Q: The target is a PDZ domain-containing protein from Bacillales: NAVIAAYQKAGKQVKYSFNGIFASSVVSDMPAKGKIEVGDKIISADGKTYESAEKLIDYISSKKAGEKVTFHIERDTKEKTVVIVLKSFPDDPKRAGIGVALYTDRNVKV

The starting nanobody, numbered sequentially along its chain: DVQLQESGGGLVQAGGSLRLSCAASGSIELFLSIGWWRQAPGKEREFVARILNGYRKYLADSVKGRFTISIDSAENTLALQMNRLKPEDTAVYYCFALSEKFYWGQGTQVTVSS

Backbone model:
């Protein structure tokens, strides 16, 4: 983001508010299909909250195909619990995931 | 639909470097995966490198230490920096993206002469 970069080069402090971790895409032939939808907020995985999508992706990536993760999610202001069993990635069969792209939603406050 | 366009291929001598780019029509940081596969003459397409969820990078063992994969968020492009190239790296290199399904580019030829 050009505004953020300019502030940092000028030595100005950039502040953020954390809004949550959200799903941005769901792969049709991966196990999250039908359980997680684009726009879902990911509240926790296996009972833990995460400070960023990166940390949550690290956790999921530590698991193998056939292992499961229990997610608490929010959809349309309602919480849901889903259990998803990891499957090998079609683009990298040696690694496993659930087939959901995740992002951290933050607002810049300056 | 995601559209992908590779550029930067060419002919280079062994030991040289090339930088491939892939321009995408959607925000590549929001894809589950974006990366590169390659196909040498007479061989099946093989994995080279990918970025999972915009940040976690994976490279094939055959290119670790020589290739670097990165995203330029401002330009919305994926790059593959290829250093210390070997004749065995000769292939058509395909950009791919995984969102709800696979999307592939047309490919760009890389030829490494001995």
């Amino acid at each position: 983001n050009a505004v953020i970069a300019a502030y940092q080069k000028a030595g100005k402090q950039v502040k953020y508010s954390f809004n949550g971790i959200f799903a941005s895409s769901v792969v049709s032939d991966m196990p999250a299909k039908g359980k997680i939808e684009v726009g879902d907020k990911i509240i926790s995985a296996d009972g833990k909250t995460y400070e960023s999508a990166e940390k949550l992706i690290d956790y999921i990536s530590s698991k193998k195909a056939g292992e499961k993760v229990t997610f608490h999610i929010e959809r349309d202001t309602k919480e849901k619990t889903v259990v998803i069993v990891l499957k090998s990635f079609p683009d990298d069969p040696k690694r496993a995931g659930i087939g959901v792209a995740l992002y951290t939603d933050r607002n810049v406050k300056v | 639909d995601v559209q992908l366009q590779e550029s930067g291929g060419g002919l280079v001598q062994a030991g040289g470097s090339l930088r491939l780019s892939c321009a995408a029509s959607g925000s590549i940081e929001l894809f589950l995966s974006i990366g590169w596969w390659r196909q040498a003459p007479g061989k099946e397409r093989e994995f080279v490198a990918r970025i999972l969820n915009g940040y976690r990078k994976y490279l094939a063992d055959s290119v670790k230490g020589r290739f670097t994969i990165s995203i330029d968020s401002a330009e919305n492009t994926l790059a593959l920096q290829m250093n210390r190239l070997k004749p065995e790296d000769t292939a058509v290199y395909y950009c791919f993206a995984l969102s709800e399904k696979f999307y592939w580019g047309q490919g760009t030829q890389v030829t490494v002469s001995s």

A: Every structure and outcome here is a computed prediction, and none comes from an assay.

Q: Does Y58V hurt the binder's binding?

A: Yes, it is predicted to hurt badly. The binder's Tyr58, in CDR2, lies against target Arg95, and with valine the model finds no reliable pose. A short, branched side chain may be unable to replace that contact. The starting sequence remains the working design.

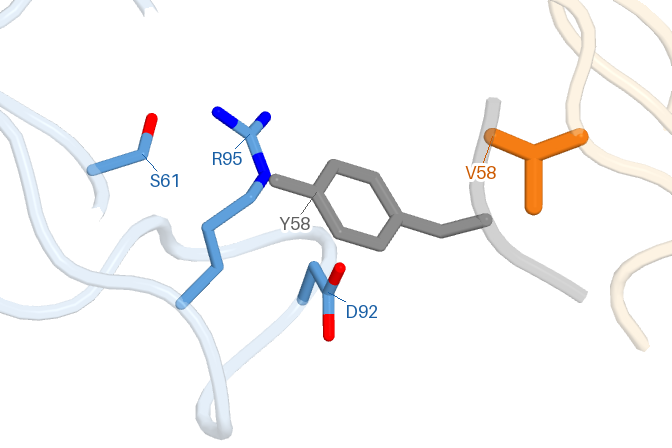
Y58V near target Ser61, Asp92 and Arg95, with the old side chain gray, the new one orange and target residues blue. Throughout, dashed lines are the polar contacts of just the one model drawn; some don't hold up in repeat predictions, and the text doesn't count them.

Q: Assess whether N53V damages binding to the target.

A: It does; predicted binding suffers. Asn53, in CDR2, touches target Ile57, Ala101 and Leu102 and hydrogen-bonds to the Leu102 backbone. Valine's side chain cannot make that bond and keeps no lasting contact. Binder Leu32 and Leu52 also lose hold of target Val27 and Phe89, respectively. Asn53 stays.

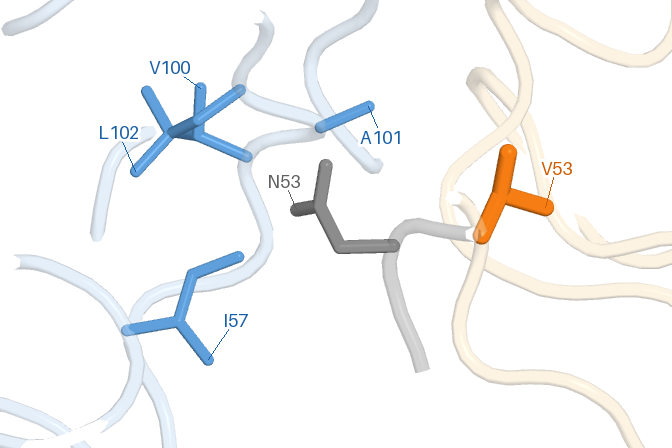
N53V beside target Ile57, Val100, Ala101 and Leu102.

Q: Would R50K+Y58N hurt how this binder sticks to the target?

A: Yes, it's predicted to hurt. In CDR2, Lys50 keeps arginine's salt bridges to target Asp91 and Asp92, but loses its packing, including on Phe89, and sits near the likewise positive Arg95. Asn58 gives up target Arg95 and only grazes Asp92. Binder Ser33 and Trp37 also let go of target Asp91. The blame cannot be divided from this variant, and neither change is kept.

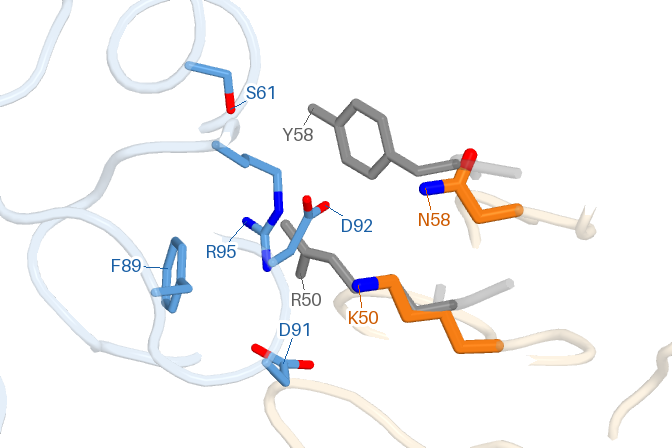
R50K+Y58N with target Phe89, Asp91, Asp92 and Arg95.

Q: Judge the S99R variant: does binding to the target drop?

A: No, it climbs in the prediction. Serine and arginine at this CDR3 position both merely brush target Ser25, Val26 and Val27, and binder Leu30 even loses a backbone hydrogen bond to target Ser24, so the contacts don't explain the gain. S99R enters the working design.

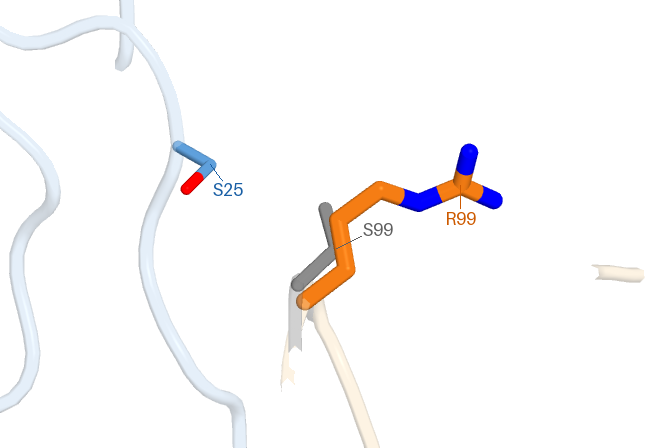
S99R next to target Ser25.

Q: Classify the effect of L52P+F96D on binding as increased, decreased or unchanged.

A: Decreased, and sharply, by the prediction. Leu52 in CDR2 rests on target Ile57 and Phe89, and Phe96 in CDR3 on target Asp91; the variant has no dependable pose. Proline could distort the loop, and aspartate could repel Asp91, but their effects aren't separated. Both are discarded.

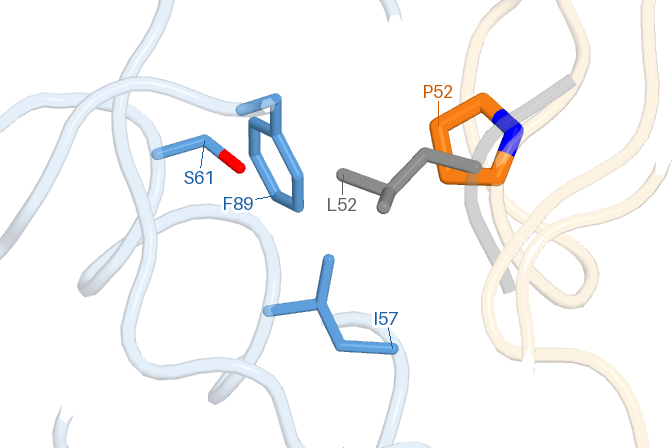
L52P near target Ile57, Ser61 and Phe89, with the variant laid onto the earlier design's pose.

Q: Does L52G hurt binding?

A: Yes, the predicted loss is large, with no convincing placement on the target. Glycine removes the side chain touching target Ile57 and Phe89 and makes the backbone more flexible. That hydrophobic contact probably helps seat CDR2, so Leu52 stays.

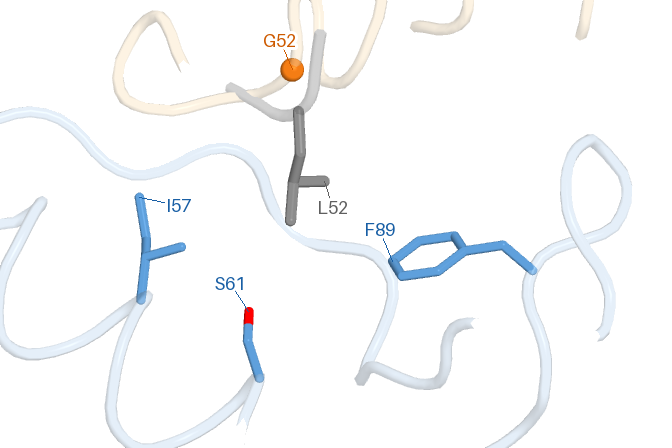
L52G near target Ile57, Ser61 and Phe89.

Q: Assess whether F102R damages binding.

A: It doesn't; computed binding is about the same. Phe102, in CDR3, lies on target Asp91, while arginine lies on neighboring Pro90 and forms no salt bridge. One contact seems to substitute for the other, and the working design keeps Phe102.

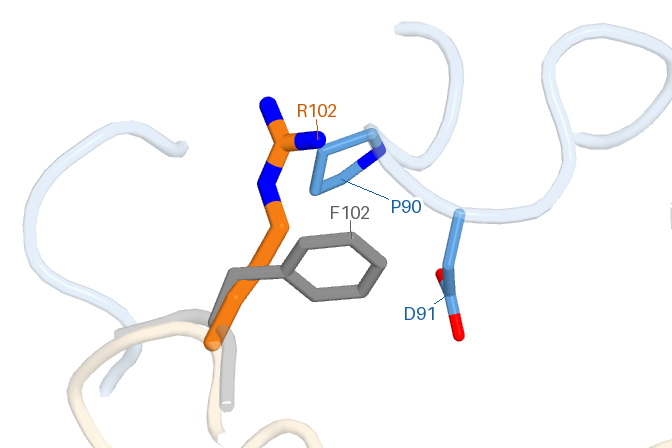
F102R beside target Pro90 and Asp91.

Q: Would L32W weaken the binder's hold?

A: Yes, it's predicted to hurt a great deal. Leu32, in CDR1, nestles among target Val27, Phe89, Gly99 and Ala101. With tryptophan the model cannot settle on a pose, suggesting that this hydrophobic patch has no room for so large a ring. Leu32 is retained.

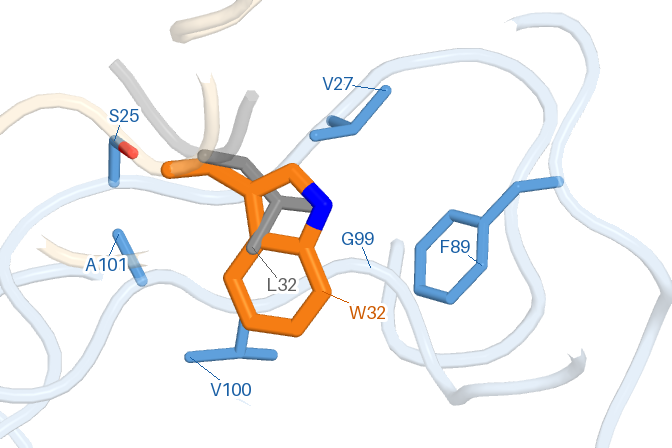
L32W among target Val27, Phe89, Gly99 and Ala101.

Q: Judge Y58T: does binding drop?

A: Yes, the model has it dropping. Tyrosine's packing on target Arg95 gives way to a faint touch on Arg95 and Asp92. Binder Leu30 gains contacts, but Arg50 comes off target Phe89 and Tyr55 loses its packing on target Asp58. Threonine, branched like valine, may be the wrong shape here. It isn't adopted.

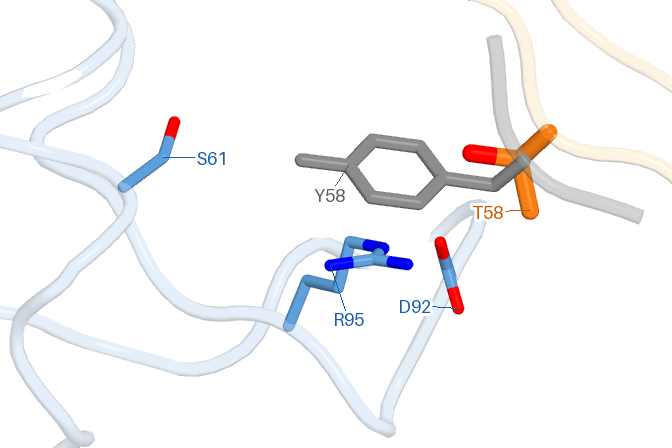
Y58T near target Ser61, Asp92 and Arg95.

Q: Classify the effect of R56K+Y58N on binding.

A: Increased, according to the prediction. In CDR2, Lys56 preserves arginine's salt bridge to target Asp58 and adds packing on Ser61, in the same helix. Asn58 this time lies against target Arg95, as tyrosine did, so an aromatic ring appears dispensable. Neither change can be credited alone, and both join the working design.

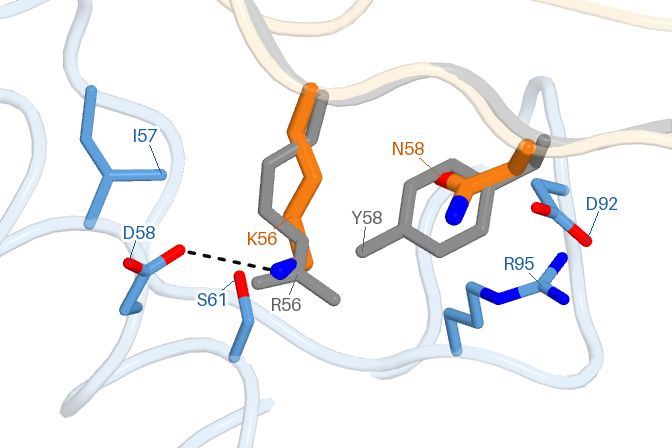
R56K+Y58N with target Asp58, Ser61, Asp92 and Arg95.

Q: Does R99F hurt binding?

A: No, it is predicted to help. Where arginine only skimmed the target, phenylalanine settles against Ser25, on a target strand. Binder Leu30 gains a backbone hydrogen bond to that serine, and Leu98 reaches target Phe89. The broad ring may steady this part of the interface. Phe99 is carried forward.

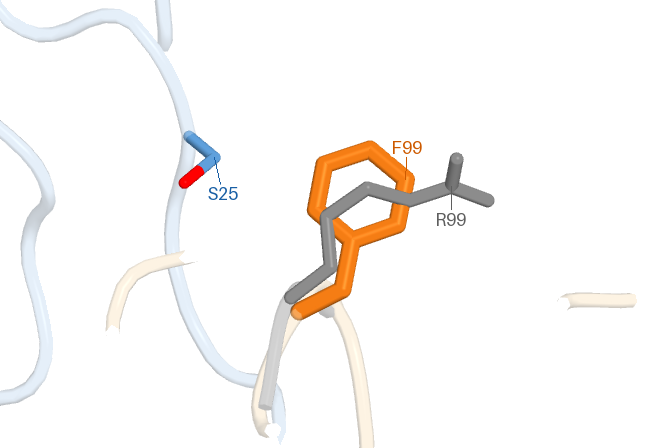
R99F next to target Ser25.

Q: Assess whether R50H damages binding.

A: It does; predicted binding suffers severely. Arg50 forms salt bridges with target Asp91 and Asp92 and lies against Phe89. Histidine manages only a hydrogen bond to Asp91. Being shorter and mostly uncharged, it probably cannot serve this acidic loop. Arg50 stays.

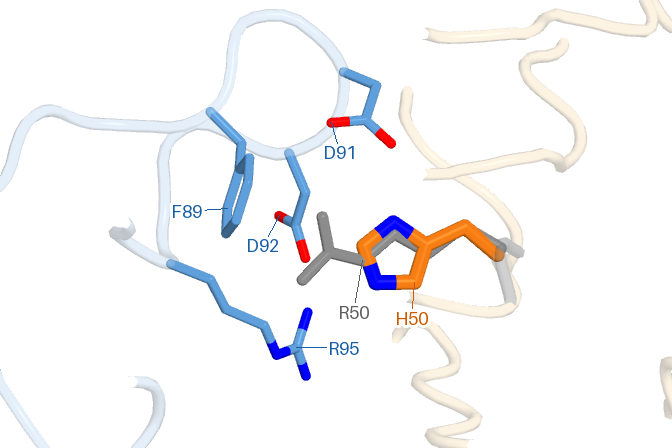
R50H with target Phe89, Asp91, Asp92 and Arg95.

Q: Would N58T hurt how the binder sticks?

A: Yes, it's predicted to hurt considerably. Asparagine rests on target Arg95, whereas threonine hardly reaches it or Asp92. This fits the earlier hint that branching next to the backbone suits this position poorly. Asn58 remains.

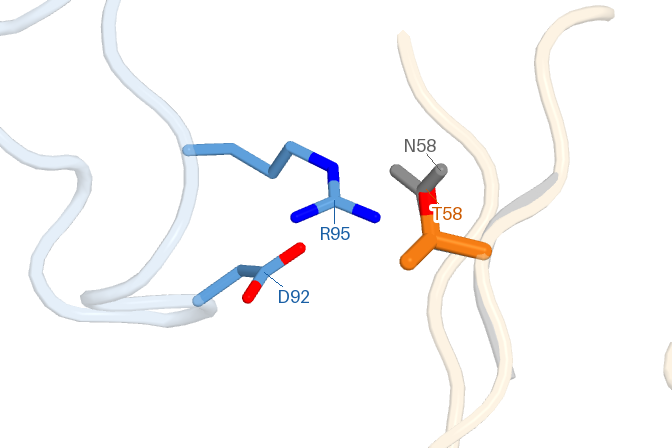
N58T near target Asp92 and Arg95.

Q: Judge R50K on its own: does binding drop?

A: Yes, it drops steeply in the model, which gives no trustworthy pose. Lysine keeps the positive charge, so charge alone seems insufficient. Arginine's longer reach and flat guanidinium group may be what lets it engage target Asp91 and Asp92 while lying on Phe89. The working design is unchanged.

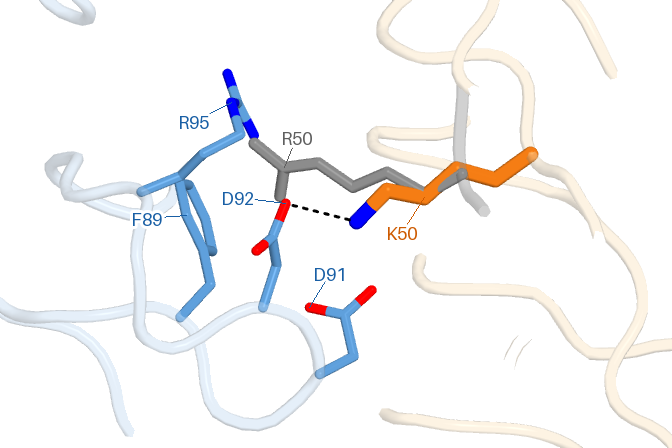
R50K with target Phe89, Asp91, Asp92 and Arg95.

Q: Classify the effect of Y55H on binding.

A: Decreased, in the prediction. Tyr55, in CDR2, lies along target Glu54 and Asp58 and hydrogen-bonds to Asp58. Histidine keeps that bond and the Glu54 contact, but trades packing on Asp58 for Ile57. The smaller ring may cover the helix less well, though such similar contacts leave the cause uncertain. Tyr55 is kept.

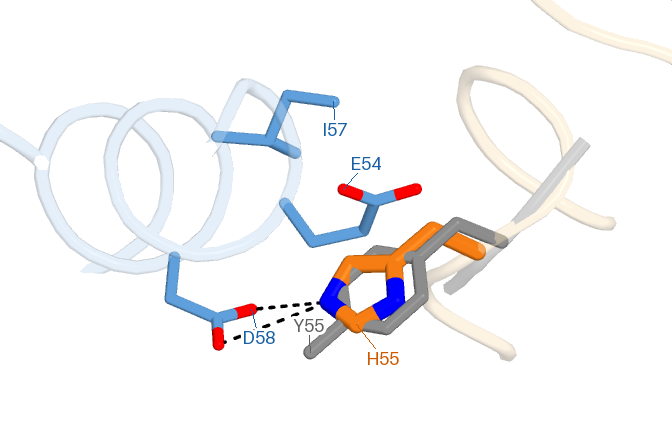
Y55H against target Glu54, Ile57 and Asp58.

Q: Does F99N hurt binding?

A: Yes, heavily, the model predicts. Phenylalanine's packing on target Ser25 shrinks to glancing contact with Ser25 and Val27. Binder Leu30 loses its bond to Ser25, and Leu32 leaves target Val27. With serine also outdone by arginine, this position seems to prefer larger side chains. Phe99 stays.

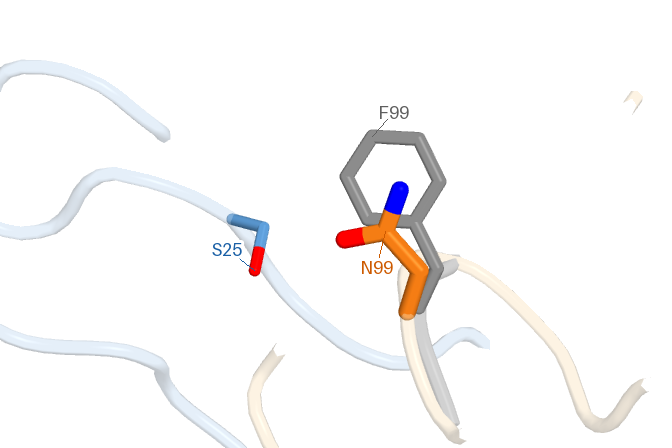
F99N next to target Ser25.

Q: Assess whether N58D+F96I damages binding.

A: It does; computed binding falls a long way. The binder's new Asp58 gains a salt bridge to target Arg95 but also sits close to the negative Asp92. Ile96 still touches target Asp91, as phenylalanine did. Repulsion or the missing ring could be responsible, and the variant can't tell them apart. Neither change is kept.

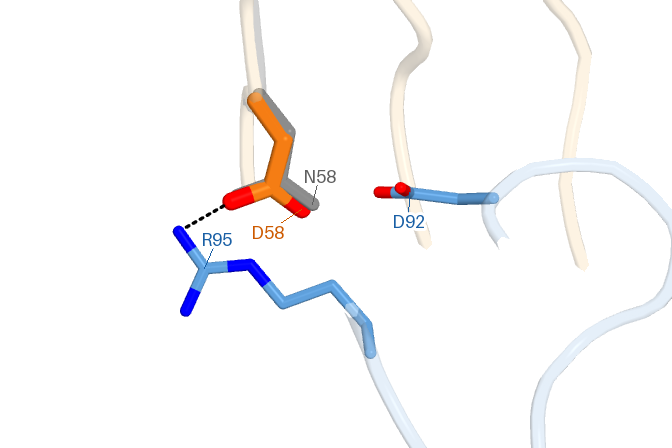
N58D near target Asp92 and Arg95.

Q: Would L30A+L98F hurt the binder's grip?

A: Yes, it's predicted to hurt greatly, leaving no credible pose. Leu30, in CDR1, bonds through its backbone to target Ser25, while Leu98, in CDR3, fits against target Val27, Phe89 and Pro90. Alanine might loosen its loop, or phenylalanine might crowd the hydrophobic patch; neither effect is isolated. Both leucines stay.

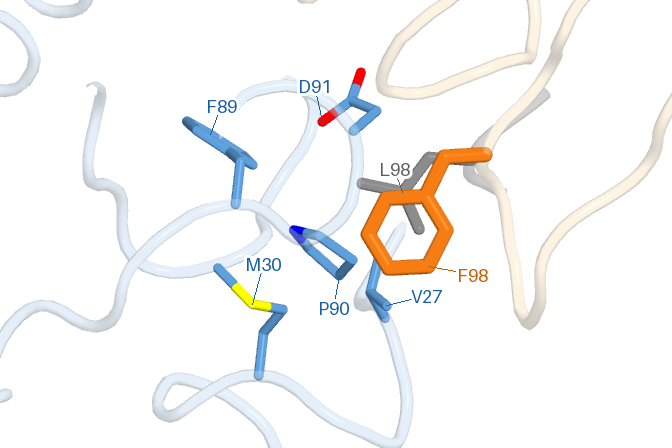
L98F among target Val27, Met30, Phe89, Pro90 and Asp91.

Q: Which design comes out best overall?

A: The one carrying R56K+Y58N+S99F relative to the start. Its predicted binding is far better, and its modelled interface is confident.

Its sequence is: DVQLQESGGGLVQAGGSLRLSCAASGSIELFLSIGWWRQAPGKEREFVARILNGYKKNLADSVKGRFTISIDSAENTLALQMNRLKPEDTAVYYCFALFEKFYWGQGTQVTVSS

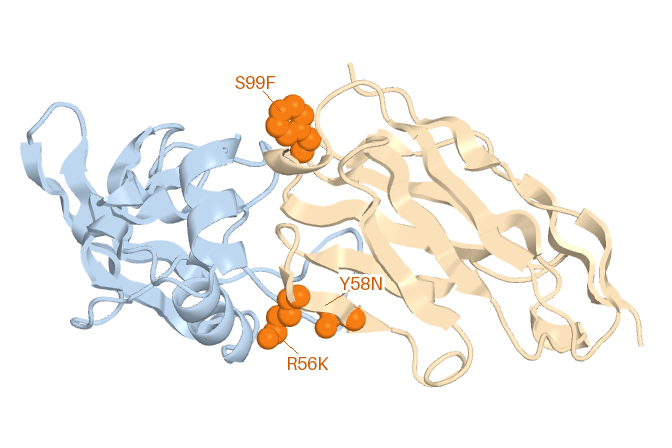
The final complex, with the target pale blue, the binder pale orange and side chains that differ from the start as orange spheres.

Q: What does this target want from a binder?

A: The predictions favor arginine at binder position 50, facing the target's acidic Asp91 and Asp92, with binder Ser33, Trp37 and Phe96 also meeting Asp91. Around target Phe89 they favor medium-sized hydrophobic side chains: leucine at 32 and 52, and probably at 98, which changes only in a pair.

Along the target helix, the favored binder residues are Asn53, which also bonds to the backbone of target Leu102, Tyr55, and a positive residue at 56 opposite target Asp58. Binder position 58 does best when it rests on target Arg95, as tyrosine and asparagine can; the best design pairs Asn58 with Lys56. Position 99 favors a large side chain, with phenylalanine on target Ser25 the best tried, while 102 accepts phenylalanine or arginine.

The predictions argue against lysine or histidine at 50, tryptophan at 32, glycine at 52, valine at 53, histidine at 55, valine or threonine at 58, and small polar residues at 99. They also suggest that keeping a charge or adding a salt bridge is not enough, since shape and neighboring charges appear to matter too.